Researcher: An arginine juts from a helix of the chemotaxis protein CheZ, beside a patch of alanine, valine and leucines. That is our site, and this is the target sequence: MNDRPDLSGIGEEELADFLAFQEKVRDTNINELTLLATDYLNHFNEIVMTLEMIPDMPELLEDAKEWHPKGYQEHMLDSTFSDRELAAEAYNHVPNKFRAPFEQTISQIDNLIATTIDRIEGDLAQGNMDLVRENATALSRVIQQLMDVAGGIINGSAKTMEQSEIDIMIG

The starting 66-residue minibinder is: SEIDRRLERAFRETARMRDELGTRAADIIVEALWDIFQGSTEQNKAAAVEVARKVLQEMLEERAAQ

Co-folded model of the target and the binder:
């Protein structure tokens, strides 16, 4: 059982809007705690799988280059998610407290994917297959870690990365 | 500043993990995250370093289990 997310600091109007919409997503695959659904992360799973295969199947670079960022609502409406239309509508009711960090994390994932594709393309052009594998392996792990952060936001996890703790070494 | 000092320590820890891993993975991760978080707040840069540290620590643990 997940803890409920912290709703403090949300303006009265925004909070009332969120609470009123939560009832509409009960008994769906949309998380009622946040009004977000993890189905969106499938957009990233597809490109991560492609990137991981490139070292063994370099022709897949062309498939990877066709991948483009897709916003949450666009993904839902393009998907076969059973609650896709409700998920797209519910997004409009997600409080900014949750939506802003979610969208920032998504932007970071989008940028990392683009960087990864670009580096692998350069490595392949140089015939450096060892570096293709090193980039694909290392960066796909970072992408997946960022996806876990996004998943935590979607699930309303009480866990947060400790922003005040940047002291990561010497201890 | 305090945040700058913490970022410098994070870079030193990443360099230490690179030496322990004996691969280019640490350089690849740090360079990619640095590029992506350019122009971000100092807090976002600190978060990016923590992501790098967590991934590198997991890679070290996998190596030790082999």
């Amino acid at each position: 059982m997940n803890d409920r997310p912290d709703l403090s600091g949300i303006g009265e109007e925004e909070l009332a809007d969120f609470l009123a919409f939560q009832e509409k997503v009960r008994d769906t695959n949309i998380n009622e705690l946040t009004l977000l659904a993890t189905d969106y992360l499938n957009h990233f799973n597809e490109i991560v799988m492609t990137l991981e295969m490139i070292p063994d199947m370099p022709e897949l670079l062309e498939d990877a280059k066709e991948w483009h960022p897709k916003g949450y609502q666009e993904h839902m409406l393009d998907s076969t998610f059973s609650d896709r239309e409700l998920a797209a509508e519910a997004y409009n009711h997600v409080p900014n407290k949750f939506r802003a960090p979610f969208e920032q994390t998504i932007s970071q994932i989008d940028n990392l994917i683009a960087t990864t594709i670009d580096r692998i393309e350069g490595d392949l052009a140089q015939g450096n297959m060892d570096l293709v594998r090193e980039n694909a392996t290392a960066l796909s792990r970072v992408i997946q870690q960022l996806m876990d952060v996004a998943g935590g936001i979607i699930n309303g996890s009480a866990k947060t990365m400790e922003q005040s703790e940047i002291d990561i070494m010497i201890g | 500043s305090e945040i700058d000092r913490r970022l410098e320590r994070a870079f030193r820890e990443t360099a230490r993990m690179r030496d322990e891993l004996g691969t280019r993975a640490a350089d690849i991760i740090v360079e990619a995250l640095w590029d992506i978080f350019q122009g971000s707040t100092e807090q976002n840069k600190a978060a990016a370093v923590e992501v790098a540290r967590k991934v590198l620590q997991e890679m070290l643990e996998e190596r030790a289990a082999q």

How do its variants compare?

Modeller: Nothing here is measured in a lab: the structures are computed, and each outcome is a prediction drawn from them. Each candidate is compared with the parent, the best design so far. Residues numbered above 100, including that arginine, Arg141, belong to the target; the others are the binder's.

Researcher: Ile29 rests against the target's Ala138 and Val142. Hypothetically, would Ile29→Trp make binding worse or better?

Modeller: Far worse, by prediction. No reliable pose emerges, but the bulky indole probably cannot fit where the helices meet. The parent stays.

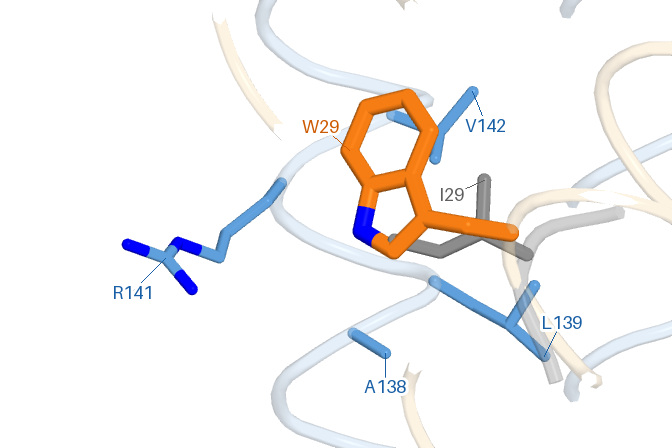
Ile29→Trp near Ala138 and Val142, with the old side chain gray, the new one orange and target residues blue. In every panel, a dashed line is a polar contact in that particular model; the description keeps to bonds found in a majority of the models.

Researcher: Ala10 grazes Met169. Ala10→Phe: keep or toss?

Modeller: Either; predicted binding is about the same, so Ala10 stays. Arg24 gains a backbone hydrogen bond to Glu134, but the new ring finds no steady partner, which may be why it adds nothing.

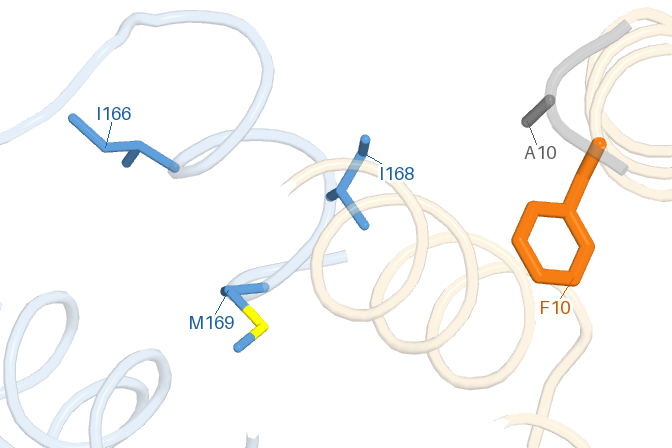
Ala10→Phe with target Ile166, Ile168 and Met169.

Researcher: Ile28 lies against Glu134, Asn135, Ala138 and Leu139, and Phe37 against Gln108. If I introduce Ile28→Tyr and Phe37→Ser, does binding go down?

Modeller: Yes, it is predicted to drop, and the pose becomes uncertain. Tyrosine may crowd a snug site, or serine may give up useful packing. Neither is kept.

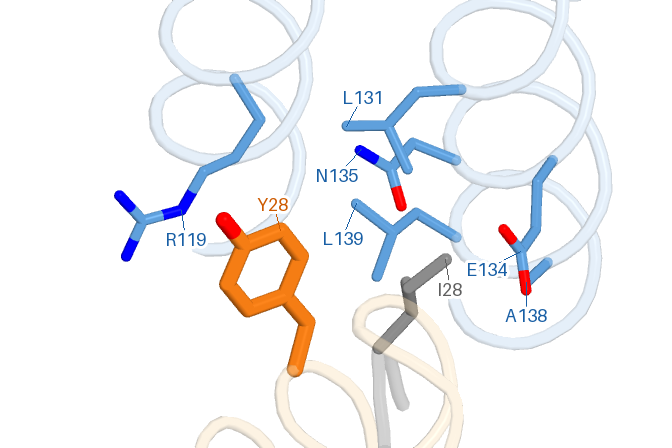
Ile28→Tyr with target Glu134, Asn135, Ala138 and Leu139.

Researcher: Back to the isoleucine on Ala138 and Val142. Would Ile29→Ala make binding worse or better?

Modeller: Far better, as modelled, and this becomes the parent. Alanine only brushes those two residues. Salt bridges form from Arg24 to Glu134 and Glu58 to Arg141, though Ile36 leaves Asn111. A methyl group probably lets the helices settle together, consistent with tryptophan's poor showing.

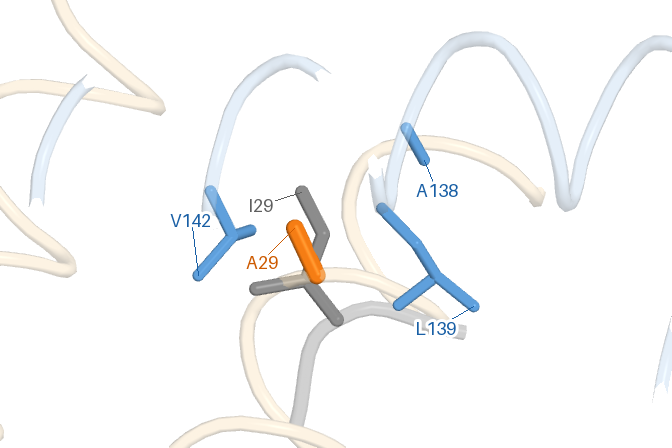
Ile29→Ala with target Ala138, Leu139 and Val142.

Researcher: Asn44 skims Gln104, and Glu58 has that bridge to Arg141. Asn44→Gln with Glu58→Gln: keep or toss?

Modeller: Either; computed binding is essentially unaffected, and the parent stands. Gln44 still skims Gln104, while uncharged Gln58 loses the bridge and just reaches Gln145. That bridge seems dispensable.

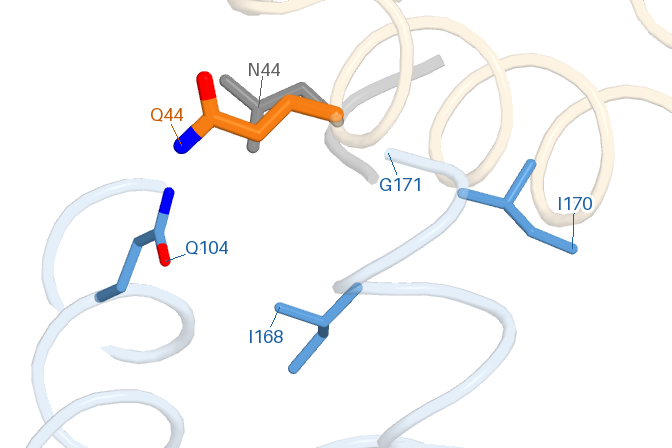
Asn44→Gln with target Gln104, Ile168 and Ile170.

Researcher: Leu33 sits on Val142, and Ala46 on Ile166. If I introduce Leu33→Tyr and Ala46→Met, does binding go down?

Modeller: No, it is expected to hold steady, and neither is adopted. Both positions lose steady contact and the binder shifts. Ile36 trades Leu112 for Leu146, and Phe37's packing and Glu58's bridge go. New hydrogen bonds, from Gly39's backbone to Gln104 and Ser40 to Gln108, may compensate.

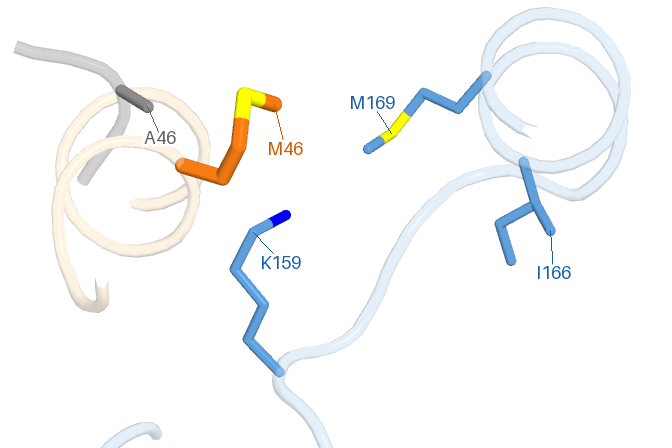
Ala46→Met with target Lys159, Ile166 and Met169.

Researcher: Val51 nestles against Gln145 and Leu146. Would Val51→Trp make binding worse or better?

Modeller: Far worse in the prediction, so valine stays. Tryptophan reaches Leu146 and Val149, but the binder moves, taking Arg24 off Leu131 and Glu134, and Val55 off Val142. The large ring probably levers the neighbouring contacts apart.

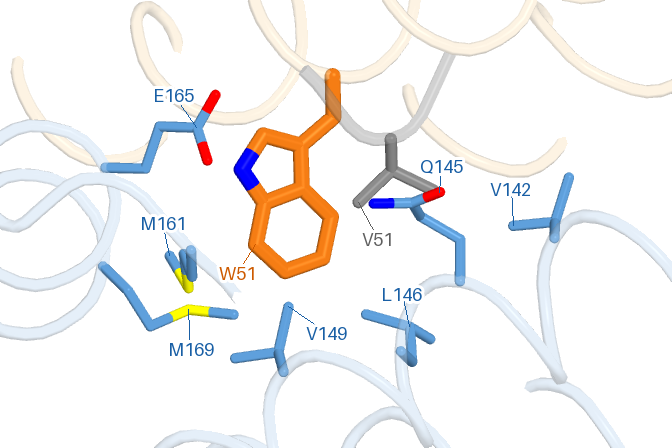
Val51→Trp with target Gln145, Leu146 and Val149.

Researcher: Asn44 lightly touches Gln104, and Ala46 meets Ile166. Asn44→Ile with Ala46→Leu: keep or toss?

Modeller: Toss; predicted binding worsens. Ile44 only grazes Gln104, Leu46 has no stable partner, and Glu58's bridge is lost. The candidate seems to add greasy surface without burying it, though the blame cannot be divided.

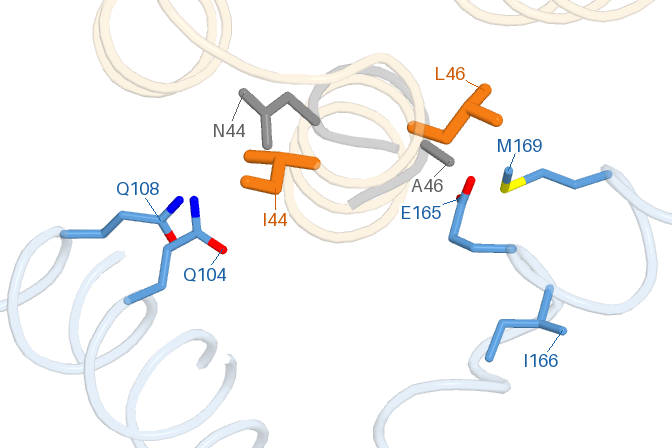
Asn44→Ile and Ala46→Leu with target Gln104, Gln108 and Ile166.

Researcher: Ala29 brushes Ala138 and Val142, while Val55 contacts Arg141, Val142 and Gln145. If I introduce Ala29→Phe and Val55→Tyr, does binding go down?

Modeller: Yes, computed binding falls steeply, with no dependable pose, so both are dropped. Either ring could overfill the space around Val142.

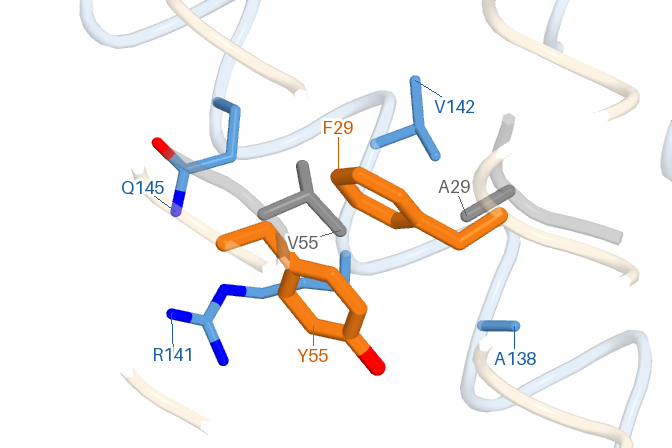
Val55→Tyr and Ala29→Phe with target Ala138, Arg141, Val142 and Gln145.

Researcher: Would Asn44→Gln alone, at that light contact with Gln104, make binding worse or better?

Modeller: Neither, by prediction, and Asn44 remains. The longer amide touches Gln104 just as lightly. Glu58's bridge disappears, again at no evident cost.

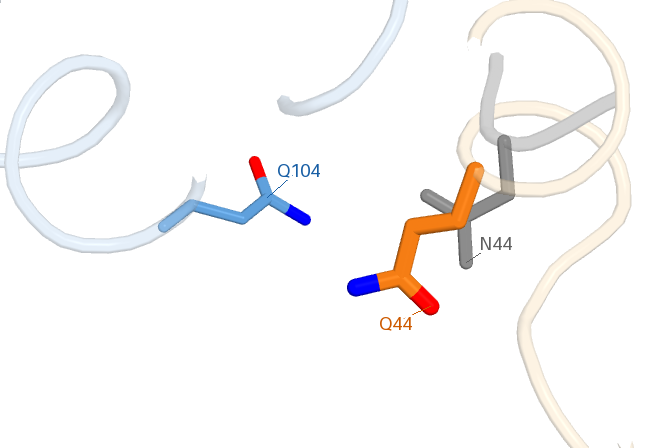
Asn44→Gln with target Gln104.

Researcher: Ala47 just reaches Met169, and Met59 lies across Ala138 and Arg141. Ala47→Ile with Met59→Asp: keep or toss?

Modeller: Toss; modelled binding worsens greatly, and the binder cannot be placed reliably. Aspartate might seem to suit arginine, but it is probably too short and polar to replace methionine's packing. Isoleucine's bulk could also be responsible.

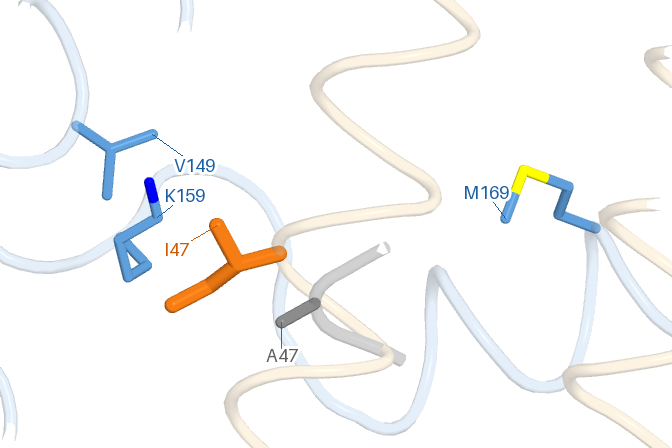
Ala47→Ile with target Val149, Lys159 and Met169.

Researcher: Arg6 has no lasting target contact, and Ile36 leans on Gln108 and Leu112. If I introduce Arg6→Lys and Ile36→Leu, does binding go down?

Modeller: No, it is predicted to rise, and both enter the parent. Lys6 grazes Ile168, and Leu36 keeps both partners and adds Asn111, while Val51 leaves Gln145. Leucine branches farther from the backbone and may fit better, but neither mutation is tested alone.

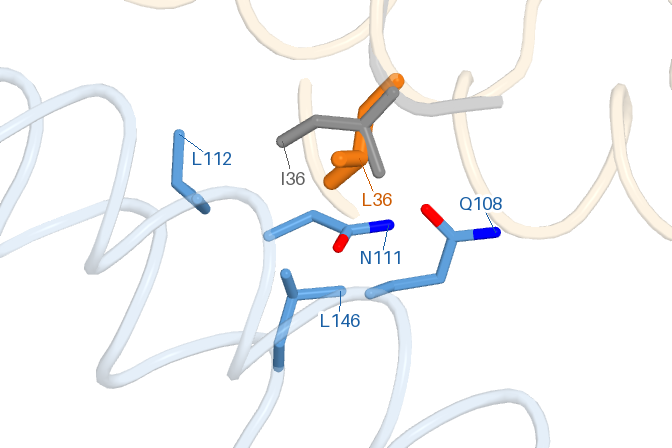
Ile36→Leu with target Gln108, Asn111, Leu112 and Leu146.

Researcher: Glu62 forms a salt bridge with Arg141. Would Glu62→Tyr make binding worse or better?

Modeller: Far worse, as computed, so glutamate stays. Tyrosine finds no steady partner and the binder shifts. Arg9 and Leu36 gain contacts, but Leu33 loses Val142, and Val55 loses Arg141 and Val142. Unlike Glu58's bridge, this one appears to hold the central packing in place.

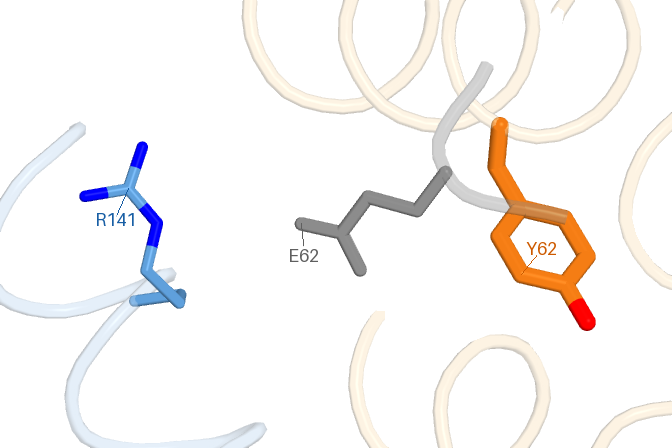
Glu62→Tyr with target Arg141.

Researcher: Asp4 makes no consistent target contact, and Ala25 skims Glu134 and Ala138. Asp4→Thr with Ala25→Glu: keep or toss?

Modeller: Keep; predicted binding improves, making this the parent. Thr4 also lacks a partner, while Glu25 presses against Glu134 and Ala138, and Val51 regains Gln145 in a shifted pose. Added packing may outweigh repulsion between the glutamates, but the contacts don't fully explain the gain or assign it to one mutation.

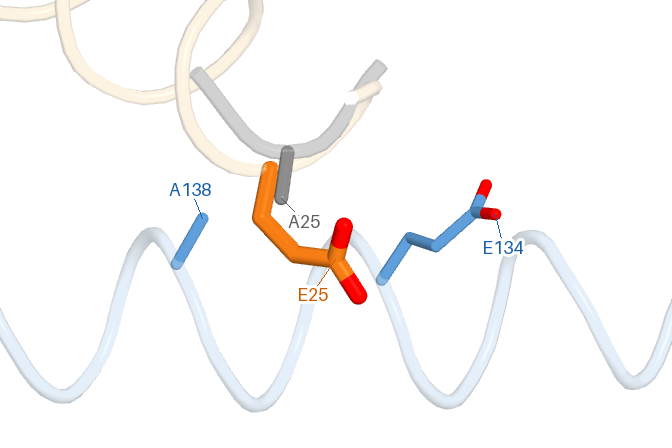
Ala25→Glu with target Glu134 and Ala138.

Researcher: Lys6 now brushes Ile168 and Met169, with Glu25 on Glu134 and Ala138. If I introduce Lys6→Ile and Glu25→Pro, does binding go down?

Modeller: Yes, sharply in the prediction, and neither is kept. The binder moves, Ile6 has no steady contact, and Pro25 retains only Glu134. Proline removes the repulsion but lacks a backbone amide hydrogen, so it may distort the helix. Ile6 could contribute too.

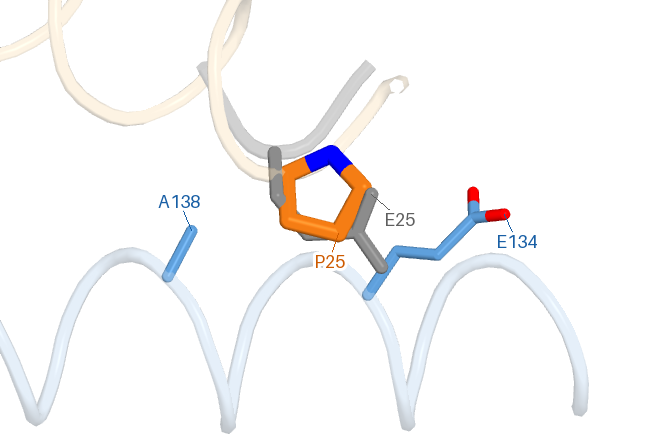
Glu25→Pro with target Glu134 and Ala138.

Researcher: Ala29 grazes Ala138 and Val142, and Leu36 now rests on Gln108 and Leu146. Ala29→Gly with Leu36→His: keep or toss?

Modeller: Toss; expected binding is far weaker, with no trustworthy pose. Glycine may loosen the helix, and polar histidine may be a poor substitute against Leu146.

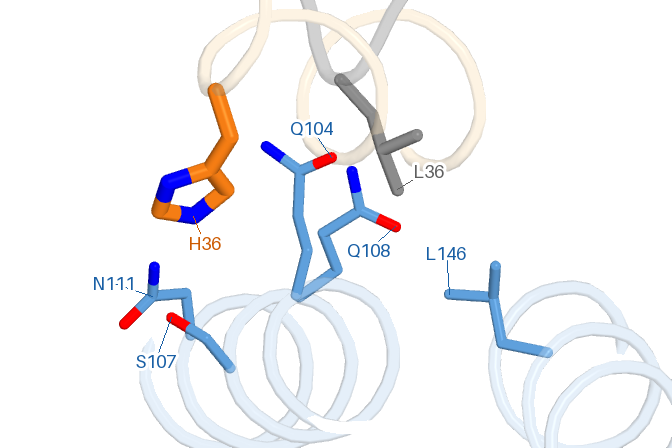
Leu36→His laid onto the parent's pose, with target Gln108, Asn111 and Leu146.

Researcher: Ala46 now just touches Ser164. Would Ala46→Val make binding worse or better?

Modeller: Worse, as modelled, so alanine stays. The pose shifts and valine grazes Ile166. These faint contacts don't explain the loss, and size alone is a doubtful reason, since methionine is tolerated here alongside Tyr33.

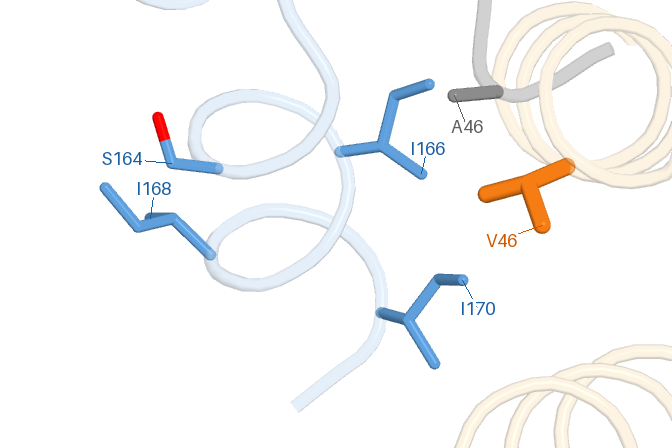
Ala46→Val with target Ser164 and Ile166.

Researcher: Which candidate ranks highest overall?

Modeller: The one carrying Asp4→Thr, Arg6→Lys, Ala25→Glu, Ile29→Ala and Ile36→Leu. Its interface is confidently modelled, and it is predicted to bind far better than the start: SEITRKLERAFRETARMRDELGTREADIAVEALWDLFQGSTEQNKAAAVEVARKVLQEMLEERAAQ

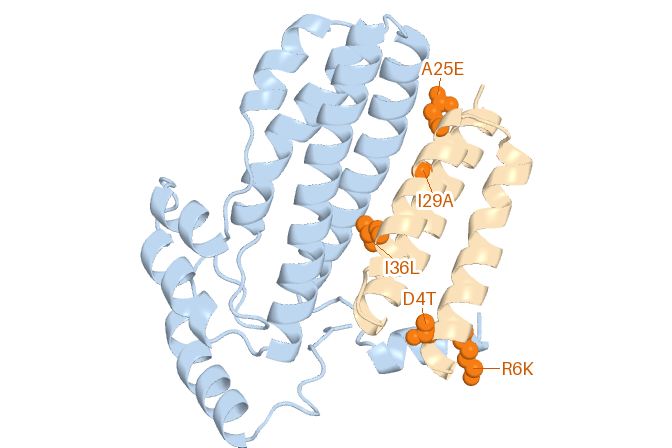
The final complex, with the target pale blue, the binder pale orange and side chains that differ from the start as orange spheres.

Researcher: What does this target want from a binder?

Modeller: Most clearly, the predictions favor alanine at binder position 29, facing Ala138 and Val142, a compact valine at 51 near Gln145, and glutamate at 62 to pair with Arg141. Single mutations support each.

The best design also has nonaromatic hydrophobic side chains along the target's helices: Ile28 on Ala138 and Leu139, Leu33 and Val55 on Val142, Leu36 on Gln108 and Leu146, and Met59 on Ala138 and Arg141. These, like Glu25, are varied only in pairs, so their roles are less certain, and Leu33 seems replaceable. At the polar edge, Ser40, Thr41 and Asn44 hydrogen-bond to Gln108, Gln104 and Thr105, respectively. Glu58's salt bridge appears optional.

The predictions argue against large rings at 29 and 51 and against trading away the charge at 62. More tentatively, they disfavor rings at 28 and 55, polar replacements at 36 and 59, and proline or glycine in the binder's second helix.